# Designing a minibinder against a DUF2262 domain

A phenylalanine projects from a β-strand of the target, a DUF2262 domain-containing protein from Flavobacteriaceae, and offers its ring to an approaching helix. Around it lie further aromatic rings, a lysine-bearing loop and a sheet dotted with aspartates. The binder was a 64-residue miniprotein with one short strand and three helices. All structures and binding effects described here were computed, not measured.

Target sequence: MGLFDFFKKQPKFQDEVFGLLTYNVFKDNTKNFYSGDILFQGFLIGITIDAKDKGPSQLQKDFFKKLTSDYKNIKDEIILPFLQIELEDTIEESGLANFDTEFELDGISIGYISNQKTEWSVTYDSKPMRHFVTIDFDGMTPKDMMIDG

Starting binder sequence: MIRYSDNRHALPDLIIDIVERYDRAGNHDHDALYDEVMDLIEEYAETRSGQRYIIKFYKDLISR

Predicted structure:
Amino acid sequence: MGLFDFFKKQPKFQDEVFGLLTYNVFKDNTKNFYSGDILFQGFLIGITIDAKDKGPSQLQKDFFKKLTSDYKNIKDEIILPFLQIELEDTIEESGLANFDTEFELDGISIGYISNQKTEWSVTYDSKPMRHFVTIDFDGMTPKDMMIDG
Amino acid sequence: MIRYSDNRHALPDLIIDIVERYDRAGNHDHDALYDEVMDLIEEYAETRSGQRYIIKFYKDLISR
């Protein structure tokens, strides 16, 4: 028995902002999410969106458009300063000097969005660390960082 | 706060362990095997990092 035989094709969903998505369905539908590949800042990255069977919400689509527009500022004013502090014992300060080439943008994940909470994350494939680095946000506030891979 | 993932074992390795257990037992209940594998994958879906591992696993599986 091959591993492929366990995974039936998942439903597809065409979204006007995110493009063609796969809907990943589980017994607990609060775990369901959309996944796909999207061009973001000139890179083809993975995207996931937590949502039910009617597709990503308008709030999630609006957030992604704003994120796309604001990304360079978010990177320079929030992500880089955060990483400089959080990674000071892991890599030398000069390791962030070539951030755009050394931390390859890998993915963005968007949680459920309400007026009170905008959970999302960005993941980089870090060459100097030889790991993936994920920064978890609520709105524009970095909350946690995870190193994996 | 920095968190390190304890998921050093790839999702494929954990799935293989389940499949081998059924094989060693001579258990041909494929519906039960599927359910157990999907329960494992569902645990990964609880976090953003886990979702990324699920998608990586699916992409690797399809590309073979």
């Amino acid at each position: 028995m091959g591993l492929f035989d366990f995974f039936k094709k998942q439903p597809k969903f065409q979204d006007e902002v995110f493009g063609l998505l796969t809907y990943n369905v589980f017994k607990d539908n609060t775990k369901n999410f959309y996944s796909g590949d999207i061009l973001f800042q000139g890179f083809l990255i993975g995207i996931t969106i937590d949502a039910k069977d009617k597709g990503p919400s308008q709030l999630q689509k609006d957030f992604f458009k704003k994120l796309t527009s604001d990304y360079k500022n978010i990177k320079d004013e929030i992500i880089l300063p955060f990483l400089q502090i959080e990674l000071e014992d892991t890599i030398e300060e000069s390791g962030l000097a070539n951030f755009d080439t050394e931390f390859e943008l890998d993915g963005i994940s968007i949680g459920y969005i309400s007026n009170q909470k905008t959970e999302w994350s960005v993941t980089y494939d870090s060459k100097p660390m030889r790991h993936f680095v994920t920064i978890d946000f609520d709105g524009m506030t970095p909350k946690d960082m995870m190193i994996d891979g | 706060m920095i968190r390190y993932s304890d998921n050093r074992h790839a999702l494929p390795d954990l799935i293989i362990d389940i499949v081998e257990r059924y094989d060693r037992a001579g258990n041909h209940d494929h519906d039960a095997l599927y359910d157990e594998v999907m329960d494992l994958i569902e645990e990964y879906a609880e976090t953003r990092s886990g979702q990324r591992y699920i998608i990586k696993f699916y992409k690797d599986l399809i590309s073979r």

That phenylalanine was target F33. In the starting model, the binder's third helix lay across it, the second helix ran past target F6, F7, F26 and K31, and the strand paired with target M145 and I147. Edits always refer to the binder. Each variant was made from, and compared with, the parent sequence, meaning the best design up to that point.

## 1. S5Y/I54L

Given S5Y/I54L, the variant was expected to fall short of the parent sequence in binding the target. On the binder's strand, tyrosine kept the serine's backbone hydrogen bond to target I147 but lay against M146 instead of D148. In the third helix, I54 had rested on target F33, whereas leucine only grazed F26. This variant alone could not separate the two effects.

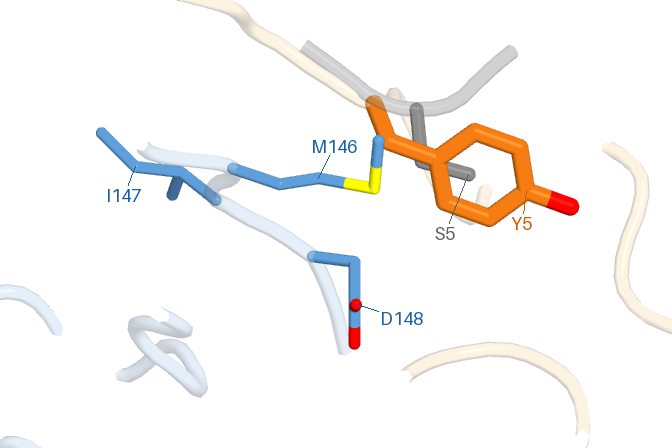
S5Y beside target M146, I147 and D148, with the old side chain in gray, the new one in orange and target residues in blue. In every panel, a dashed line is a polar contact in that particular model; only those that persist from model to model count as bonds in the text.

## 2. I54L

The I54L variant showed poorer predicted binding. Leucine made only glancing contact with target F26 and F33, and binder Y53 lost its hold on target D148. Isoleucine branches closer to the backbone than leucine does, and that shape seemed to fit the F33 ring better. This edit could have accounted for the previous loss without any contribution from S5Y.

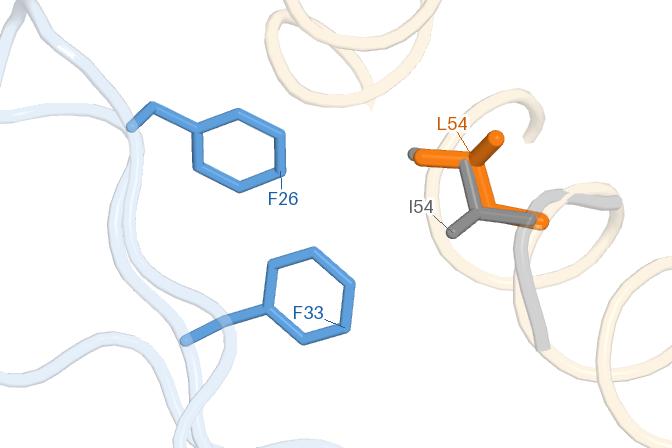
I54L with target F26 and F33.

## 3. F57Y

Introduced into the binder, F57Y gave a predicted affinity that was compromised. F57, in the third helix, had packed against target F7, but tyrosine found no lasting contact. The added hydroxyl may have been hard to accommodate in this nonpolar patch, where it would need a hydrogen-bonding partner.

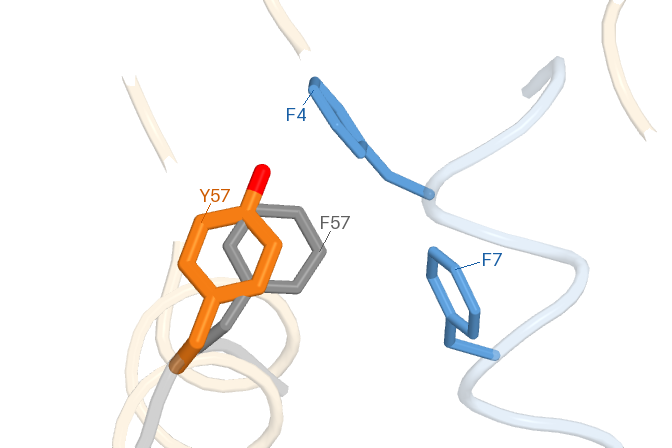
F57Y near target F4 and F7.

## 4. E42N/R48D

For the E42N/R48D variant, predicted binding to the target deteriorated sharply. In the second helix, E42 had lain against target F26, hydrogen-bonded to the K27 backbone and paired with K31. In the third, R48 had formed a salt bridge with target D50 and touched S109.

The variant could not be placed reliably on the target, so its new contacts were unknown. Asparagine is shorter than glutamate and uncharged, while aspartate might repel target D50. Either edit could have been responsible.

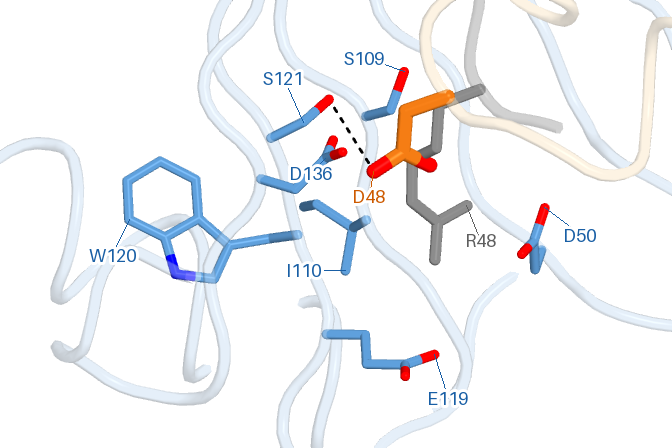
R48D with target residues including D50, S109, E119 and D136.

## 5. I54L/Y58T

Given I54L/Y58T, the variant was expected to bind less well than the parent sequence. Threonine, in the third helix, kept the contact that Y58 had made with target F7. Leucine again left target F33 and merely brushed F26, from which binder M38 and I41 also withdrew. Since I54L was unfavorable alone, the result said little about threonine.

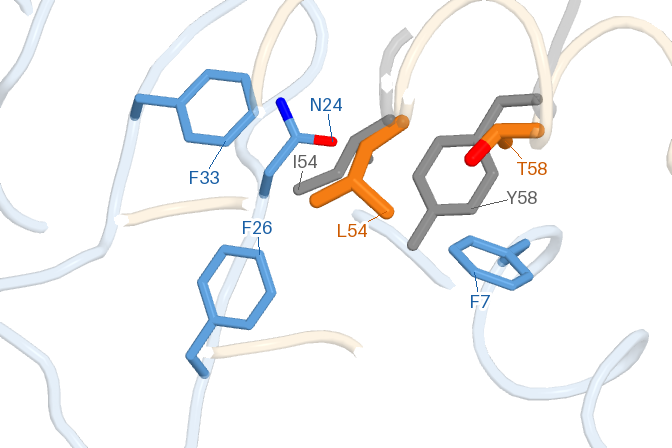
Y58T and I54L with target F7, N24, F26 and F33.

## 6. E42V

The E42V variant showed much poorer predicted binding. Valine still touched target F26, but gave up the hydrogen bond to the K27 backbone and all contact with K31. It also removed a negative charge from beside target D28, which did not compensate. The position appeared to need glutamate's reach and polar tip as well as nonpolar contact.

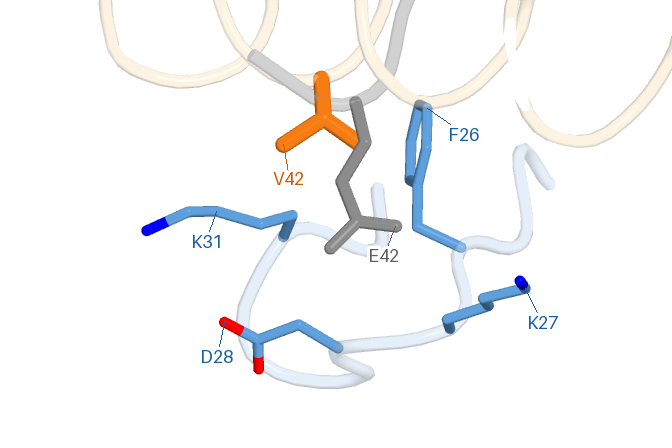
E42V with target F26, K27, D28 and K31.

## 7. S5H/E42W

Introduced together, S5H/E42W gave a predicted affinity that was severely compromised. Histidine lost the serine's contacts with target I147 and D148. Tryptophan lay against target F26 and K31 but made none of glutamate's polar bonds, and the binder shifted on the target. The result agreed with a need for E42, although the disturbed strand pairing may also have contributed.

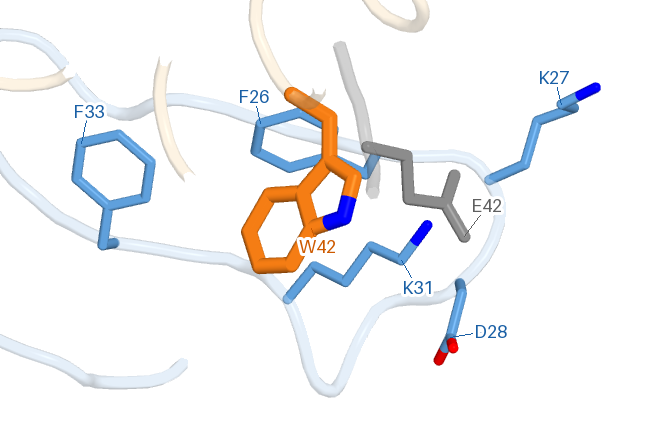
E42W with target F26, K27, D28, K31 and F33.

## 8. Y58R

For the Y58R variant, binding to the target probably persisted about unchanged. Arginine left target F7, on which tyrosine had rested, to lie against Q10 and hydrogen-bond to N24. The new polar contact may have offset the lost aromatic one. The starting design remained the parent sequence.

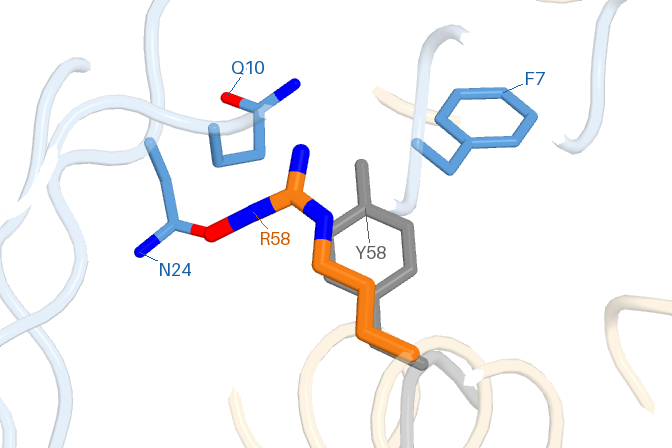
Y58R with target F7, Q10 and N24.

## 9. R48G

Given R48G, the variant was expected to surpass the parent sequence in binding the target. Removing the arginine sacrificed its salt bridge with target D50, but the glycine backbone formed a hydrogen bond to S109, which arginine had only touched. The absence of a side chain may have let this end of the third helix settle closer to the sheet.

Binder R52 gained contact with target G107 and lost its salt bridge with D148, while binder E42 lost its bridge with target K31. The predicted gain thus came despite broken charge pairs. R48G was carried forward.

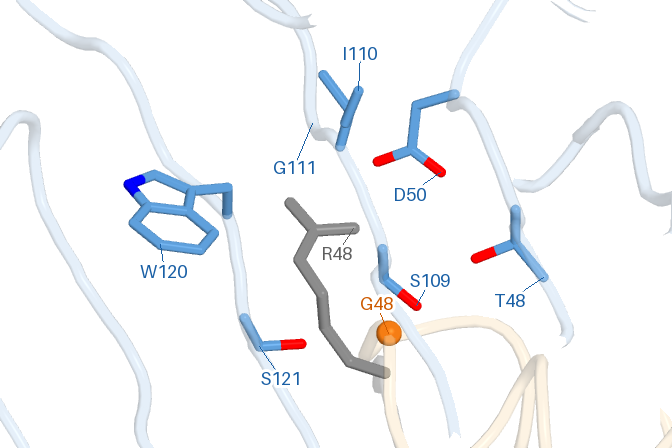
R48G with target residues including T48, D50, S109 and S121.

## 10. R52M

The R52M variant showed essentially unchanged predicted binding. In the third helix, R52 had rested on target G107, and methionine spread further over the sheet, covering G46, I47, T48, G107 and I108. Binder I55 meanwhile lost contact with target F33 and S35, which may have cancelled any benefit. Arginine was retained.

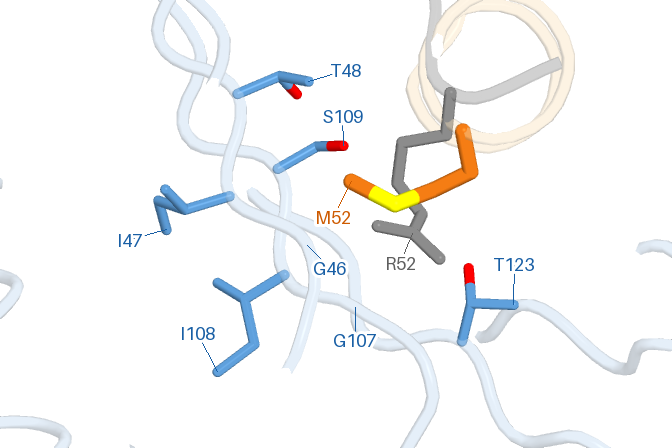
R52M with target residues including G46, T48, G107 and I108.

## 11. R8L/I62E

Introduced into the binder, R8L/I62E gave a predicted affinity that was improved. In the first helix, leucine kept the arginine's contact with target D148 without the salt bridge. Near the end of the third helix, I62 had touched target K8, whereas glutamate lay against F4. Binder V37 also came to rest on target F6 and F7, and binder Y34 on target K8.

Closer packing around the target's N-terminal region may explain the gain, and a more negative binder might suit the lysines there. Neither edit was tried alone, so the credit belonged to the pair. Both joined R48G in the parent sequence.

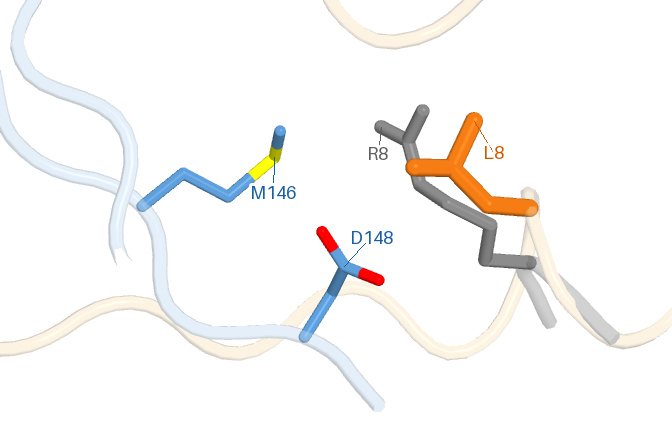
R8L with target M146 and D148.

## 12. I2K

For the I2K variant, binding to the target probably stayed about the same. I2, just ahead of the binder's strand, had packed against target M145 and I147, which lysine only skimmed. That packing apparently contributed little, but the edit offered no advantage and was not kept.

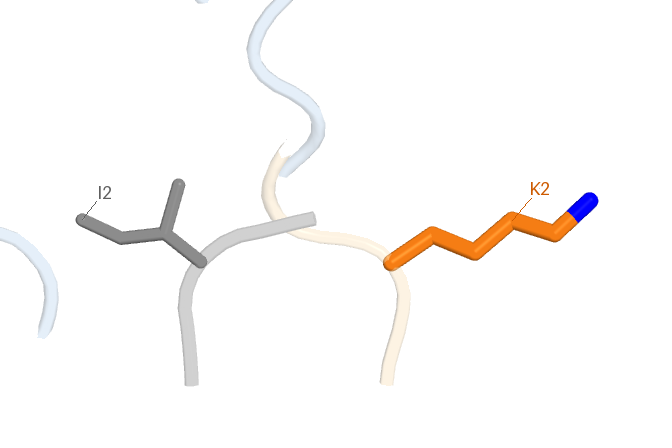
I2K, with the old binder laid onto the new pose and no target residue close enough to be drawn.

## 13. Y53H

Given Y53H, the variant was expected to fall behind the parent sequence in binding. Y53, in the third helix, had no persistent target contact in this parent, whereas histidine touched target D148 and hydrogen-bonded to it. Elsewhere, binder H9 lost its bond to the target G149 backbone, and binder R52 came off target I108. The new bond may have come at its neighbors' expense, though the contacts did not clearly explain the loss.

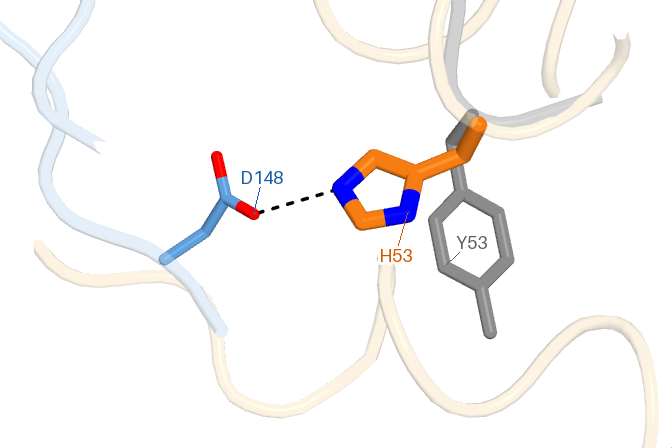
Y53H beside target D148.

## 14. S5G

The S5G variant showed much the same predicted binding as the parent sequence. Glycine gave up the serine's contact with target M146 but preserved the backbone hydrogen bond to I147. This suggested that the position served mainly to pair the strands, which requires no side chain. Serine stayed in place.

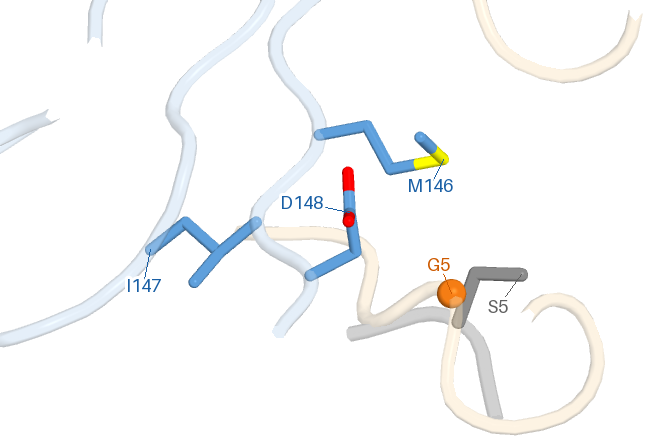
S5G with target M146, I147 and D148.

## 15. Y53H/Y58K

Introduced together, Y53H/Y58K gave a lower predicted affinity. Histidine again bonded to target D148. Y58 had packed against target F4 and F7, while lysine kept only F7 and added a hydrogen bond to Q10. Binder V37 and M38 also came away from target F7. Y53H was already unfavorable alone, so lysine failed to rescue it but could not itself be blamed.

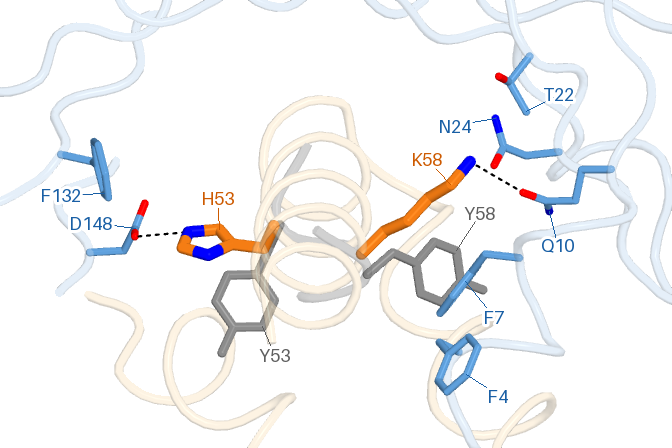
Y58K and Y53H with target residues including F4, F7, Q10 and D148.

## 16. Y4K

For the Y4K variant, predicted binding to the target held roughly steady. On the binder's strand, tyrosine had lain against target I147, and lysine barely reached it. As at position 2, side-chain packing along this edge seemed dispensable. The parent sequence was unchanged.

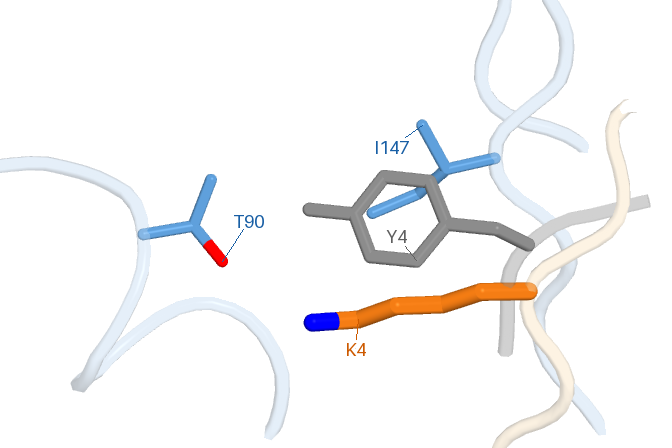
Y4K with target T90 and I147.

## 17. R52Q/E62F

Given R52Q/E62F, the variant was expected to bind more weakly than the parent sequence. In this parent, R52 had hydrogen-bonded to target S109, S121 and T123. The shorter glutamine kept S109 and otherwise bonded to the backbone of G46 and I108. Phenylalanine at position 62 touched target F7 and K8 instead of F4.

Because methionine had been tolerated at position 52 in an earlier parent, the loss of arginine's bonds was not a sufficient explanation. Replacing E62 may have mattered, but neither edit was isolated.

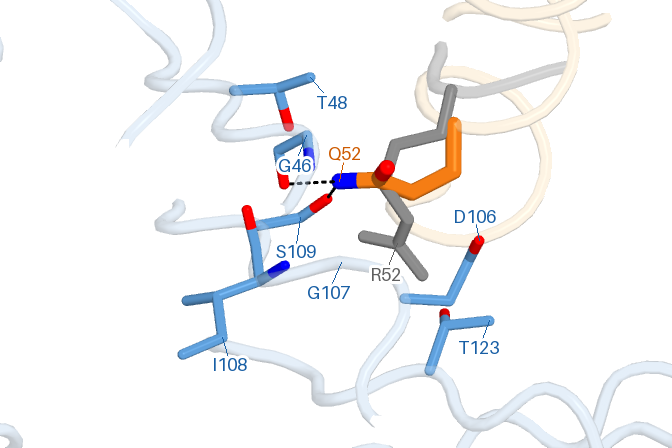
R52Q with target residues including G46, G107, I108, S109 and T123.

## 18. I55V

The I55V variant showed no clear change in predicted binding. I55, in the third helix, had packed against target F33 and S35, and the shorter valine made only marginal contact with them. Binder S49 gained a hydrogen bond to target T134. Looser contact with F33 seemed easier to tolerate here than at position 54, although valine was not adopted.

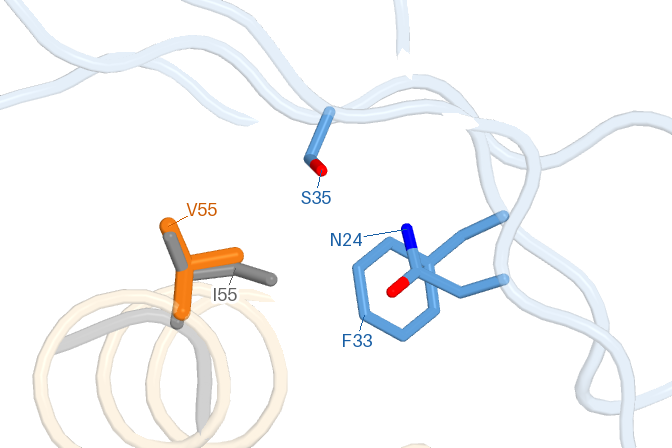
I55V with target N24, F33 and S35.

## 19. Q51R

Introduced into the binder, Q51R gave a predicted affinity that was greatly reduced. Q51, in the third helix, had packed against target F33 and T48 and hydrogen-bonded to T48 and D50. Arginine kept those partners and formed a salt bridge with D50, which looked favorable in isolation. However, binder G48 lost its backbone bond to target S109, and binder V37 left target F6. The longer side chain may have propped the helix away from the sheet.

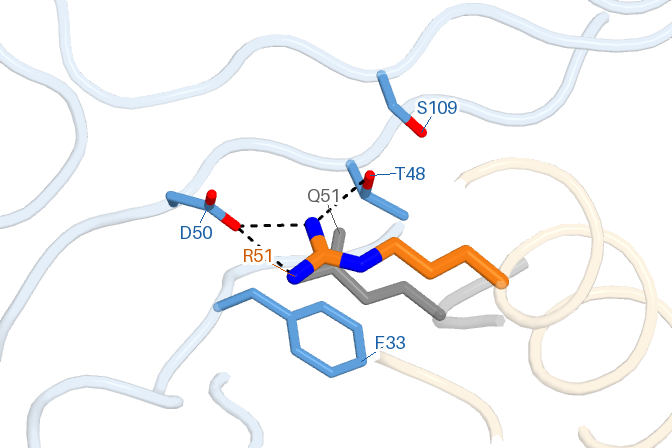
Q51R with target F33, T48, D50 and S109.

## The resulting design

The best design overall carried R8L/R48G/I62E. It was predicted to bind far better than the starting design, and its interface was modelled with confidence.

Final binder sequence: MIRYSDNLHALPDLIIDIVERYDRAGNHDHDALYDEVMDLIEEYAETGSGQRYIIKFYKDLESR

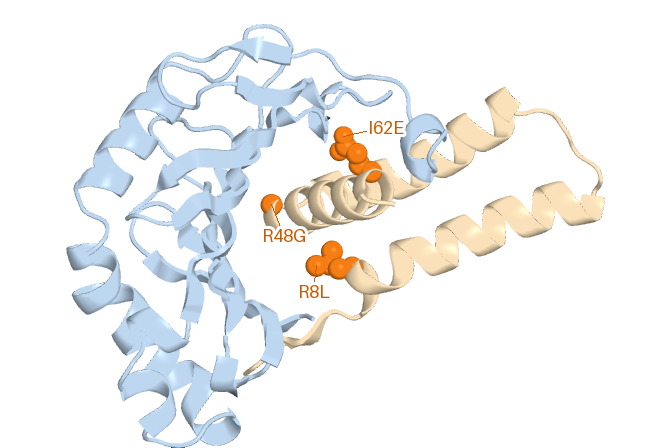
The whole final complex, with the target in pale blue, the binder in pale orange and the side chains that differ from the start as orange spheres.

## What this target wants from a binder

The predictions favored closely fitted nonpolar side chains on the target's phenylalanines: isoleucine at binder position 54 against F33, and phenylalanine at 57 against F7. Even the conservative edits I54L and F57Y were disfavored. Binder L33, V37, M38, I41 and L61 extended this surface, though they were never varied.

Among polar positions, the predictions favored glutamate at 42, reaching the backbone of target K27 and D28, and glutamine at 51, fitted against target T48 and D50. Every variant that replaced either fared much worse. Glycine was preferred to arginine at 48, where the backbone could bond to target S109. Leucine at 8 and glutamate at 62 were favored as a pair.

The binder's strand appeared to rely chiefly on backbone pairing with target I147, leaving latitude at positions 2, 4 and 5. Positions 52, 55 and 58 also tolerated methionine, valine and arginine, respectively, without predicted gain.

The predictions argued against adding side chains simply to pair with the target's aspartates. Arginine at 51 and histidine at 53 each made such a bond, yet both lowered predicted binding. The favored designs instead combined snug packing on the aromatic rings with a close approach of the third helix to the sheet.